# Side-chain swaps in a minibinder against Luc7-like 2

The target is the RNA-binding protein Luc7-like 2.

Target sequence: MSATDQMRSLLDELMGASRDGGERRIEFDDPRVCKSFLLDCCPHEILSGTRMDLGECPYSHEVGLKSDYRREAEKRPYYYEVDALRHLETFIAESNRRTEHAKAKLRETQEELTEEAAAQVEKINKLSEEIGTTLAKAEQKGADGHVEESLKLMERVDELNAEKAKHEADLRNAIPVSTYQQQKLRVCDVCSAYLGVHDNDRRLADHFGGKLHLGFITIREKLEALRKYVSENDLVRKQREDASLPRKEVRRDSRERERSRERERDRERSRERRRRRSRSRSRSRSRRRDRHHKSNGRRHRDDSRERKHRQKSSRSYDD

Starting binder: MKEMARRAAEKLAERGYPYAEYVIELIDEGDFDDDQLPGLVFYAAGNEDAFNEAMEEVEEEMQ

Co-folded model of the target and the binder:
């Protein structure tokens, strides 16, 4: 926990108790608490500070509640993994939709490749990803003082670049020069960011080692882990069974009193026939559907500046 | 958003970012939706600091 987080927690405690009449601290099982935060997988927190910053989560992210949840989750299931799974599925589905839309827009601006050329581009793109990832690791290892490991990773980058150059040469020989020069952008399948098809190693490392890309990797990995966990433990069914029977949790004393009351009721009711009990009181709060989390809508108003008029790159497809 | 993105890309071009001119062309000629435009500006900037600086300056200018 950062010093800023510690100070904020202290201020919330002091200001809440003295300023607004002592607002009661909410518990981790309050509906206003972000269940994905309790499970360390809320996209609002993971992507904070990136260009895809979603803004403040509409649900509470109090650090102390996470510790409380971990303790209580050892005692009984709360099924929050089901809620987090739905949250991440919705988030990633929206991200995937944006990725496919961006790819479609780029196809309108770039010449179509044959299947053989597209296969070469895919090999180049995979090598570029490995180059960027490996270079980012080499830089981190060097900064950590692991010089020999860093140098080995740099040698690997050189090998990957040599292999990439072979595929680039094959692609240049397989398509017209003008078509080759028109291939400029692609979309990352992980984080939806744009990549240059011919980006240098520095830009590749900045992307594949960047907080945005790594944040999406984290989210996607947690989604897959949640899918597996929820499915293997059959949590959706177990949650439904717990919600339908028994009613609310009662203390053992209450249960024993209920049994006594049922016996007494049966004796009295056999005389009076059956009670016309009206509908039971609303006991279980209806299952709340997950709310849509707000996406970060940092909008800036437009105002064009005059500058060098747009220039078409040498793209034959460009209007 | 389109005007904001275009102005941010123009600032990046003035600062010597080599892909900014291409991004301006994409913004002007493309059918990109508003939610896609920040990603194009980010590509022109190449890093978070340059992106944030350009976008914040345009935001202040447009208020």
């Amino acid at each position: 926990m950062s010093a800023t987080d510690q100070m904020r927690s202290l201020l919330d405690e002091l200001m809440g108790a003295s300023r607004d009449g002592g607002e009661r601290r909410i518990e981790f099982d309050d509906p206003r608490v972000c269940k994905s935060f309790l499970l360390d997988c809320c996209p609002h927190e993971i992507l904070s500070g990136t260009r895809m910053d979603l803004g403040e989560c509409p649900y509470s992210h109090e650090v102390g509640l996470k510790s409380d949840y971990r303790r209580e989750a050892e005692k009984r299931p709360y099924y929050y993994e089901v809620d987090a799974l739905r949250h991440l599925e919705t988030f990633i589905a929206e991200s995937n939709r944006r990725t496919e839309h961006a790819k479609a827009k780029l196809r309108e601006t770039q010449e179509e490749l044959t299947e053989e050329a597209a296969a070469q581009v895919e090999k180049i793109n995979k090598l570029s990803e490995e180059i960027g990832t490996t270079l980012a690791k080499a830089e981190q290892k060097g900064a950590d003082g692991h010089v020999e490991e860093s140098l080995k990773l740099m040698e690997r980058v050189d090998e990957l670049n040599a292999e990439k150059a072979k595929h680039e040469a094959d692609l240049r020989n397989a398509i017209p020069v003008s078509t080759y020069q028109q291939q400029k952008l692609r979309v990352c399948d992980v984080c939806s960011a744009y990549l240059g098809v011919h980006d240098n190693d520095r830009r590749l490392a900045d992307h594949f080692g960047g907080k945005l890309h790594l944040g999406f990797i984290t989210i996607r990995e947690k989604l897959e882990a949640l899918r597996k966990y929820v499915s293997e433990n059959d949590l959706v069914r177990k949650q439904r069974e717990d919600a339908s029977l028994p009613r609310k949790e009662v203390r053992r004393d209450s249960r024993e009193r209920e049994r006594s009351r049922e016996r007494e009721r049966d004796r009295e009711r056999s005389r009076e026939r059956r009670r016309r009990r009206s509908r039971s009181r609303s006991r279980s709060r209806s299952r709340r559907r997950d709310r849509h989390h707000k996406s970060n809508g940092r909008r800036h108003r437009d105002d064009s500046r005059e500058r060098k008029h747009r220039q078409k790159s040498s793209r034959s497809y460009d209007d | 958003m389109k005007e904001m993105a275009r102005r941010a890309a123009e600032k990046l071009a003035e600062r010597g970012y080599p892909y900014a001119e291409y991004v301006i062309e994409l913004i002007d000629e493309g059918d990109f939706d508003d939610d896609q435009l920040p990603g194009l500006v980010f590509y022109a900037a190449g890093n978070e600091d340059a992106f944030n600086e350009a976008m914040e300056e345009v935001e202040e200018e447009m208020q």

All structures and changes in binding described here were predicted by computation, not measured.

## Step 1: Arg7Ser and Glu10Val

Predicted affinity was essentially unchanged by Arg7Ser and Glu10Val. Both positions lay in the binder's first helix and made no lasting target contact before or after. Although the pose shifted and binder Asp31 gained a salt bridge to target Lys105, the starting design remained the template, the best design so far and the basis for the next swaps.

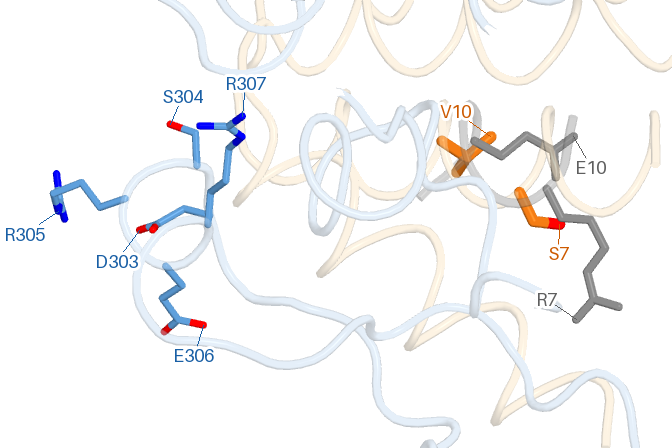
Arg7Ser and Glu10Val near target residues Asp303 to Arg307, with old side chains gray, new ones orange and target residues blue. In every panel, a dashed line is a polar contact in that particular model; the text goes by what most predictions agree on, which may be fewer bonds.

## Step 2: Leu40Glu, Glu48Asn and Met62Arg

Together, Leu40Glu, Glu48Asn and Met62Arg were computed to be strongly unfavorable, leaving no reliable pose. Binder Leu40, in helix 3, had rested against target Tyr194. In helix 4, Glu48 had touched target Thr50, while Met62 had no steady partner. Putting a charge into a hydrophobic contact may have been costly, but no swap was tested alone.

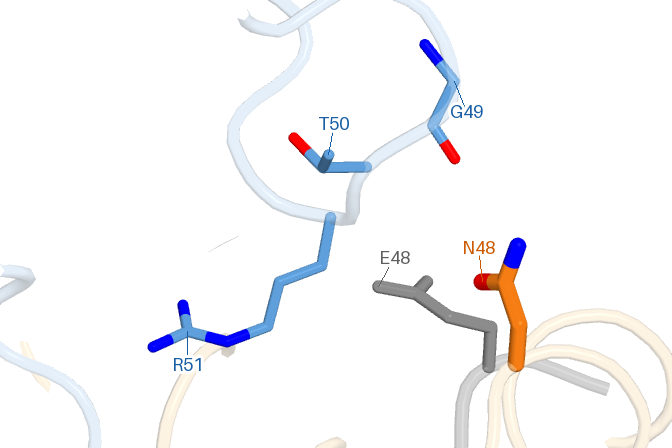
Glu48Asn overlaid on the template's pose, beside target Gly49, Thr50 and Arg51.

## Step 3: Tyr43Phe

With Tyr43Phe, predicted affinity decreased sharply and the binder could not be placed with confidence. From helix 3, its Tyr43 had nestled among target Leu185, Tyr194, Leu195, Gly196, Asp199 and Arg203, hydrogen-bonding to Asp199 and, through the backbone, to Arg203. Phenylalanine keeps the ring but lacks the hydroxyl, suggesting that the bond to Asp199 was important.

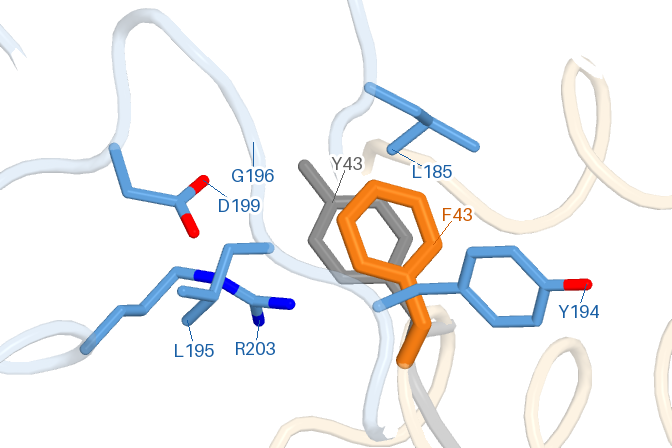
Tyr43Phe overlaid on the template's pose, among target Leu185, Tyr194, Asp199 and Arg203.

## Step 4: Tyr19Glu and Asp31Gln

The predicted effect of Tyr19Glu and Asp31Gln was positive. In binder helix 2, Glu19 kept the tyrosine's contact with target Arg203 and added a salt bridge, despite lying near the like-charged target Asp199. In the binder's loop, neutral Gln31 removed a negative charge from beside target Glu108, retained the backbone hydrogen bond to Lys105 and leaned on Thr109. Either swap could have improved the charge match. This variant, in a shifted pose, became the template.

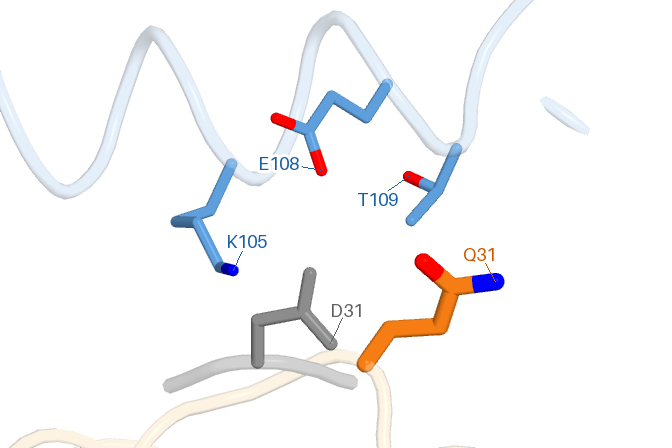
Asp31Gln with target Lys105, Glu108 and Thr109.

## Step 5: Tyr43Arg

Tyr43Arg caused a large decrease in predicted affinity, with no dependable pose. Arginine could in principle pair with target Asp199, but it probably could not replace the ring's fit against Leu185 and Tyr194. It would also bring positive charge near target Arg203.

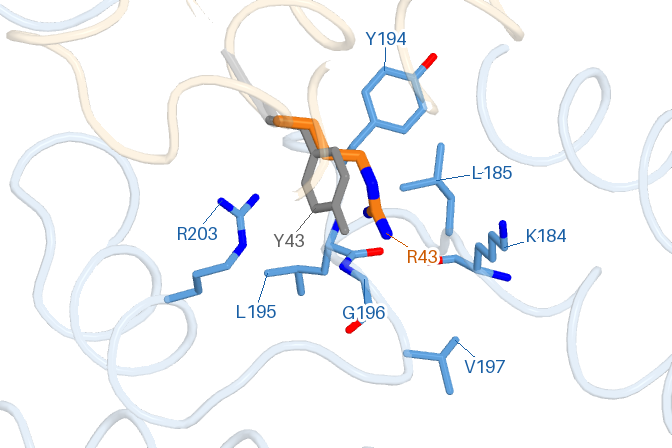
Tyr43Arg overlaid on the template's pose, among target Leu185, Tyr194, Gly196 and Arg203.

## Step 6: Tyr43Phe

Made on the updated template, Tyr43Phe was again computed to be highly unfavorable, and the pose was uncertain. Taken with the arginine result, this implied that the site needed both an aromatic ring and a hydrogen-bond donor for target Asp199.

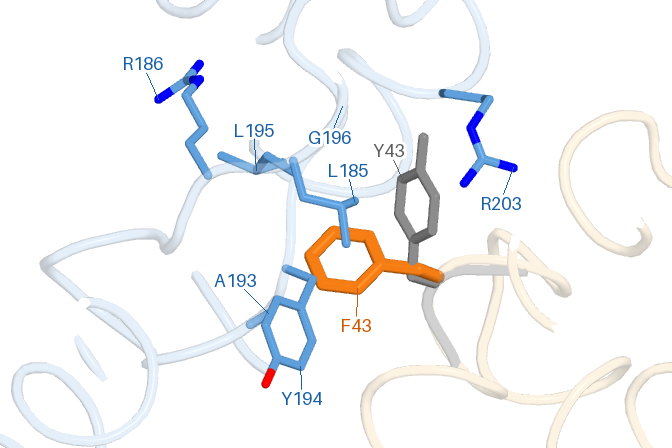
Tyr43Phe overlaid on the updated template's pose, near target Leu185, Tyr194 and Arg203.

## Step 7: Ala8Leu and Glu19Asn

Ala8Leu with Glu19Asn had a strongly negative predicted effect. Binder position 8, in helix 1, stayed clear of the target. Asn19, shorter and uncharged, gave up the salt bridge and only grazed target Arg203. As the pose moved, binder Phe51 left target Arg51, while binder Phe32 met Lys105. The weaker Arg203 contact may have contributed, though the bulkier Leu8 could also have disturbed the fold.

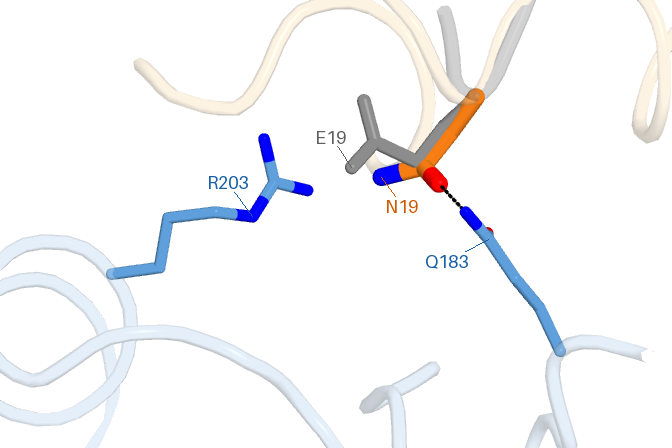
Glu19Asn near target Gln183 and Arg203, with the old binder overlaid on the new pose.

## Step 8: Leu40Phe, Ala45Leu and Glu48Asp

Predicted affinity decreased steeply with Leu40Phe, Ala45Leu and Glu48Asp, and no convincing pose emerged. Binder Leu40 had lain against target Tyr194, Ala45 had brushed Arg203, and Glu48 had contacted Thr50 and Arg51, hydrogen-bonding to the latter's backbone. The larger side chains on helix 3 may have crowded the interface.

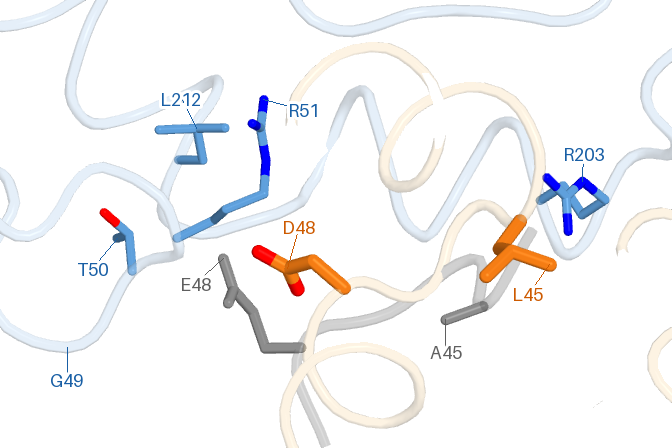
Glu48Asp and Ala45Leu overlaid on the template's pose, near target Thr50, Arg51, Arg203 and Leu212.

## Step 9: Glu48Ser

On its own, Glu48Ser was computed to be very unfavorable and yielded no trustworthy pose. Serine was probably too short to reproduce binder Glu48's hydrogen bond to the backbone of target Arg51, and it removed a negative charge from beside that basic loop residue.

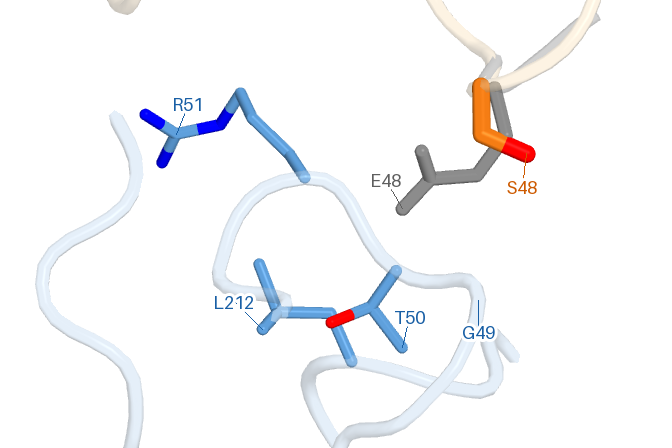
Glu48Ser overlaid on the template's pose, beside target Gly49, Thr50, Arg51 and Leu212.

## Step 10: Gln36Asn, Phe42Ile and Phe51Tyr

The combination of Gln36Asn, Phe42Ile and Phe51Tyr decreased predicted affinity. In binder helix 3, Asn36 traded contact with target Lys105 for hydrogen bonds to His101 and Tyr194, and Ile42 still touched target Arg51. Binder Tyr51, in helix 4, lost its hold on that arginine. In the shifted pose, binder Phe32 reached target Lys105 but binder Asp33 lost its salt bridge there. The losses apparently outweighed the gains, so the template stood.

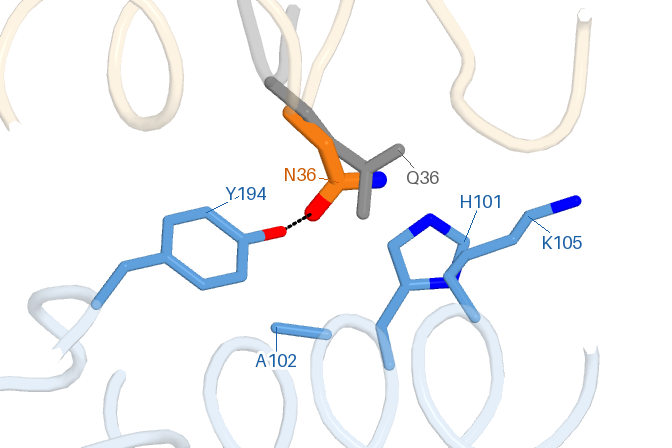
Gln36Asn with target His101, Ala102, Lys105 and Tyr194.

## Step 11: Glu48Asp

Made alone, Glu48Asp increased predicted affinity and gave a new template. Binder Asp48 no longer lay against target Arg51, but kept the hydrogen bond to its backbone and the contact with Thr50. The binder resettled, bringing its Phe42 onto target Ala193 and Leu212 and its Phe32 onto Lys105, which binder Gln36 released. Unlike serine, aspartate preserved the carboxylate, and its shorter reach may have allowed a closer fit. This also pointed to the helix 3 swaps as the trouble in step 8.

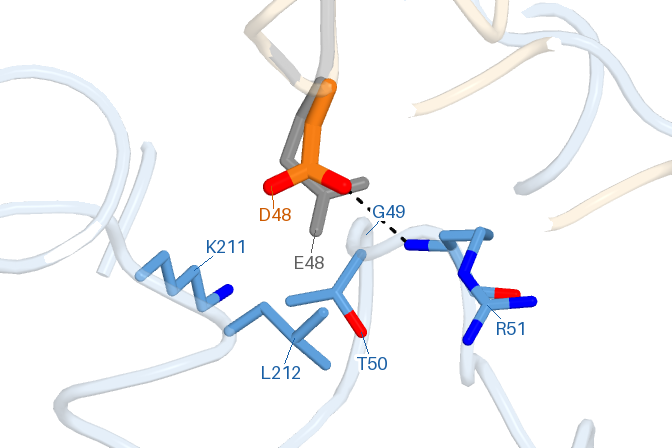
Glu48Asp near target Thr50, Arg51 and Leu212, with the old binder overlaid on the new pose.

## Step 12: Asp35Gln, Leu40Phe and Asn52Tyr

For Asp35Gln, Leu40Phe and Asn52Tyr, the predicted effect was large and negative. Binder position 35, in helix 3, had no steady contact either way. Phe40 reached target Leu185 as well as Tyr194, while Tyr52, in helix 4, replaced a hydrogen bond to target Gly49's backbone with a glancing touch on Arg51. Binder Glu19, Phe32 and Phe42 lost their packing against target Arg203, Tyr194 and Ala193, respectively. The added bulk may have pushed the binder out of place.

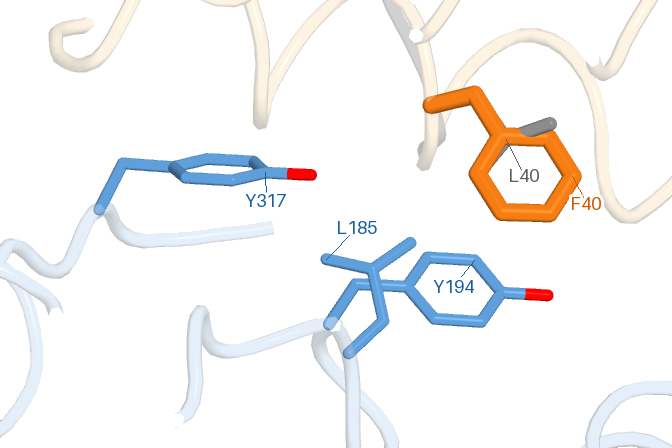
Leu40Phe near target Leu185, Tyr194 and Tyr317, with the old binder overlaid on the new pose.

## Step 13: Pro38Leu, Asn52Asp and Glu59Gln

Pro38Leu, Asn52Asp and Glu59Gln were computed to be favorable and were carried into the template. Their own contacts did not explain this, since none of the new side chains steadily touched the target. Binder Pro38 had skimmed target Arg51, Asn52 had bonded to Gly49's backbone, and Glu59 had been free.

The pose did change. Binder Phe32 moved from target Tyr194 to Thr109, and binder Gln36 hydrogen-bonded to His101 and rested on Ala102. Binder Gln31 lost its bond to target Lys105, and Phe42 left Ala193. Replacing a proline in helix 3 might have helped indirectly.

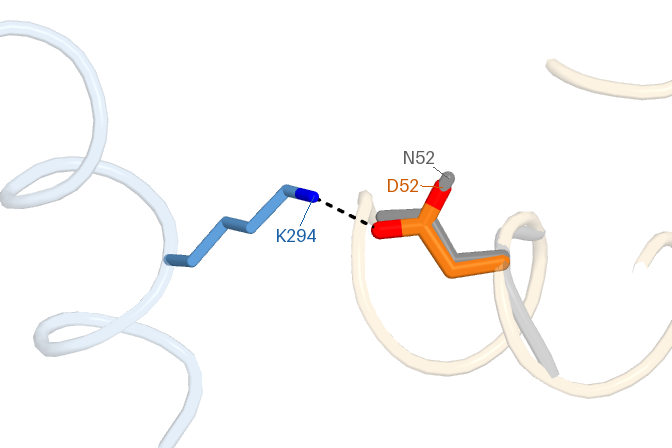
Asn52Asp near target Lys294, with the old binder overlaid on the new pose.

## Step 14: Glu25Arg, Ala44Pro and Asp48Asn

The predicted effect of Glu25Arg, Ala44Pro and Asp48Asn was about neutral, and they were not kept. Binder position 25, in helix 2, stayed off the target. Position 48 only grazed target Arg51 with either residue, so its charge may have mattered less in this pose. Where Ala44 had brushed target Arg203, Pro44 made a backbone hydrogen bond, perhaps offsetting binder Glu19's loss of its packing and salt bridge there.

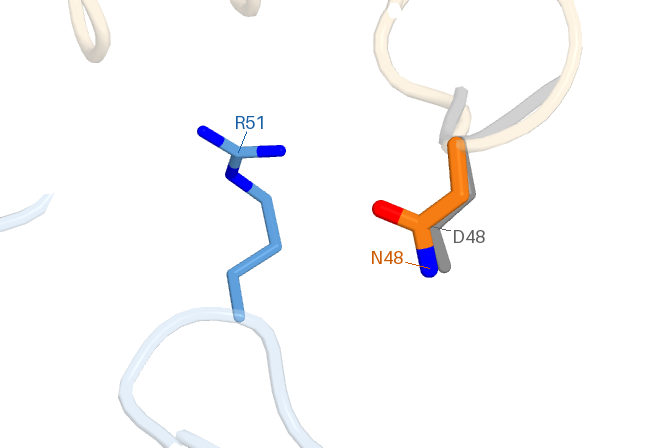
Asp48Asn beside target Arg51, with the old binder overlaid on the new pose.

## Step 15: Glu25Leu, Leu40Phe and Ala44Glu

Glu25Leu, Leu40Phe and Ala44Glu brought a marked decrease in predicted affinity, with no credible pose. Binder Glu25 had lacked a target partner, whereas Leu40 and Ala44 had sat by target Tyr194 and Arg203. Crowding along helix 3 was again plausible. Every variant containing Phe40 fared much worse, although that swap was never isolated.

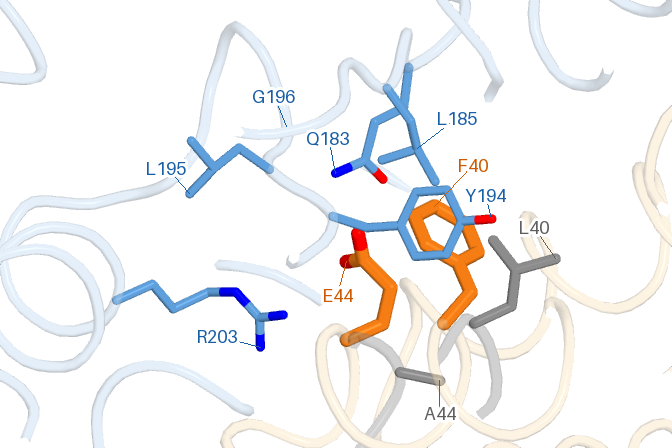
Leu40Phe and Ala44Glu overlaid on the template's pose, near target Leu185, Tyr194 and Arg203.

## Step 16: Glu53Arg

Glu53Arg left predicted affinity about where it was. The pose shifted, but neither side chain at this spot in binder helix 4 engaged the target, which probably explained why reversing the charge mattered so little. The template was retained.

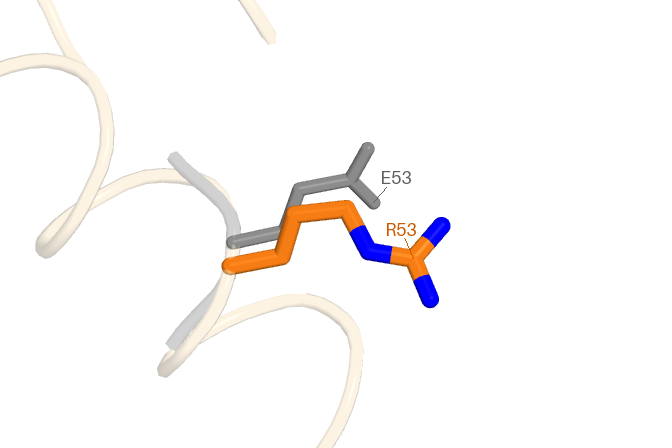
Glu53Arg, with no target residue close enough to be drawn.

## The final design

The best design came from step 13 and carried Tyr19Glu, Asp31Gln, Pro38Leu, Glu48Asp, Asn52Asp and Glu59Gln. Its predicted affinity was far higher than the starting binder's, and its interface was modelled with confidence.

Final sequence: MKEMARRAAEKLAERGYPEAEYVIELIDEGQFDDDQLLGLVFYAAGNDDAFDEAMEEVQEEMQ

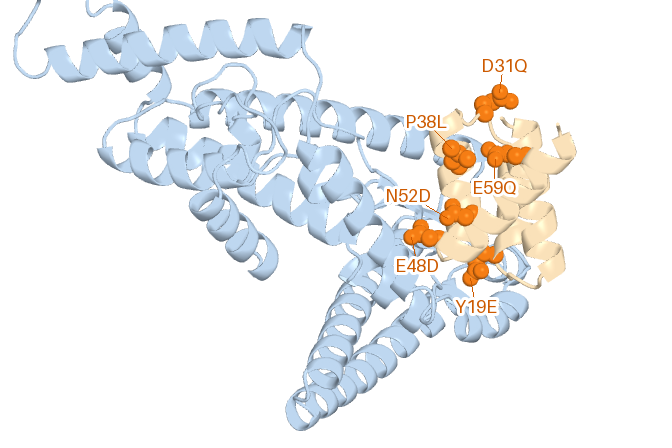
The final complex, with the target pale blue, the binder pale orange and side chains that differ from the start as orange spheres.

## What this target wants from a binder

Above all, the predictions favored tyrosine at binder position 43, with its ring against target Leu185 and Tyr194 and hydrogen bonds to Asp199 and, in the final design, Gln183. Around it, binder Leu40 covered target Tyr194, Leu26 touched Leu185 and Thr109, and Tyr22 lay along Gln183 to Leu185 while bonding to Gln110 and Gln183's backbone. Positions 22 and 26 were never varied.

Along the target's helix from His101 to Thr109, the preferred model placed aromatic binder Phe32 and polar Gln36, while binder Phe42 met target Arg51. Glutamate at binder position 19, facing target Arg203, and neutral glutamine at 31 were favored as a pair. At position 48, aspartate was preferred to glutamate, though its contact later faded.

The predictions argued against phenylalanine or arginine at binder position 43 and serine at 48. Less firmly, because those swaps came in groups, they discouraged asparagine at 19, a larger or charged residue at 40, and long side chains at 44 and 45.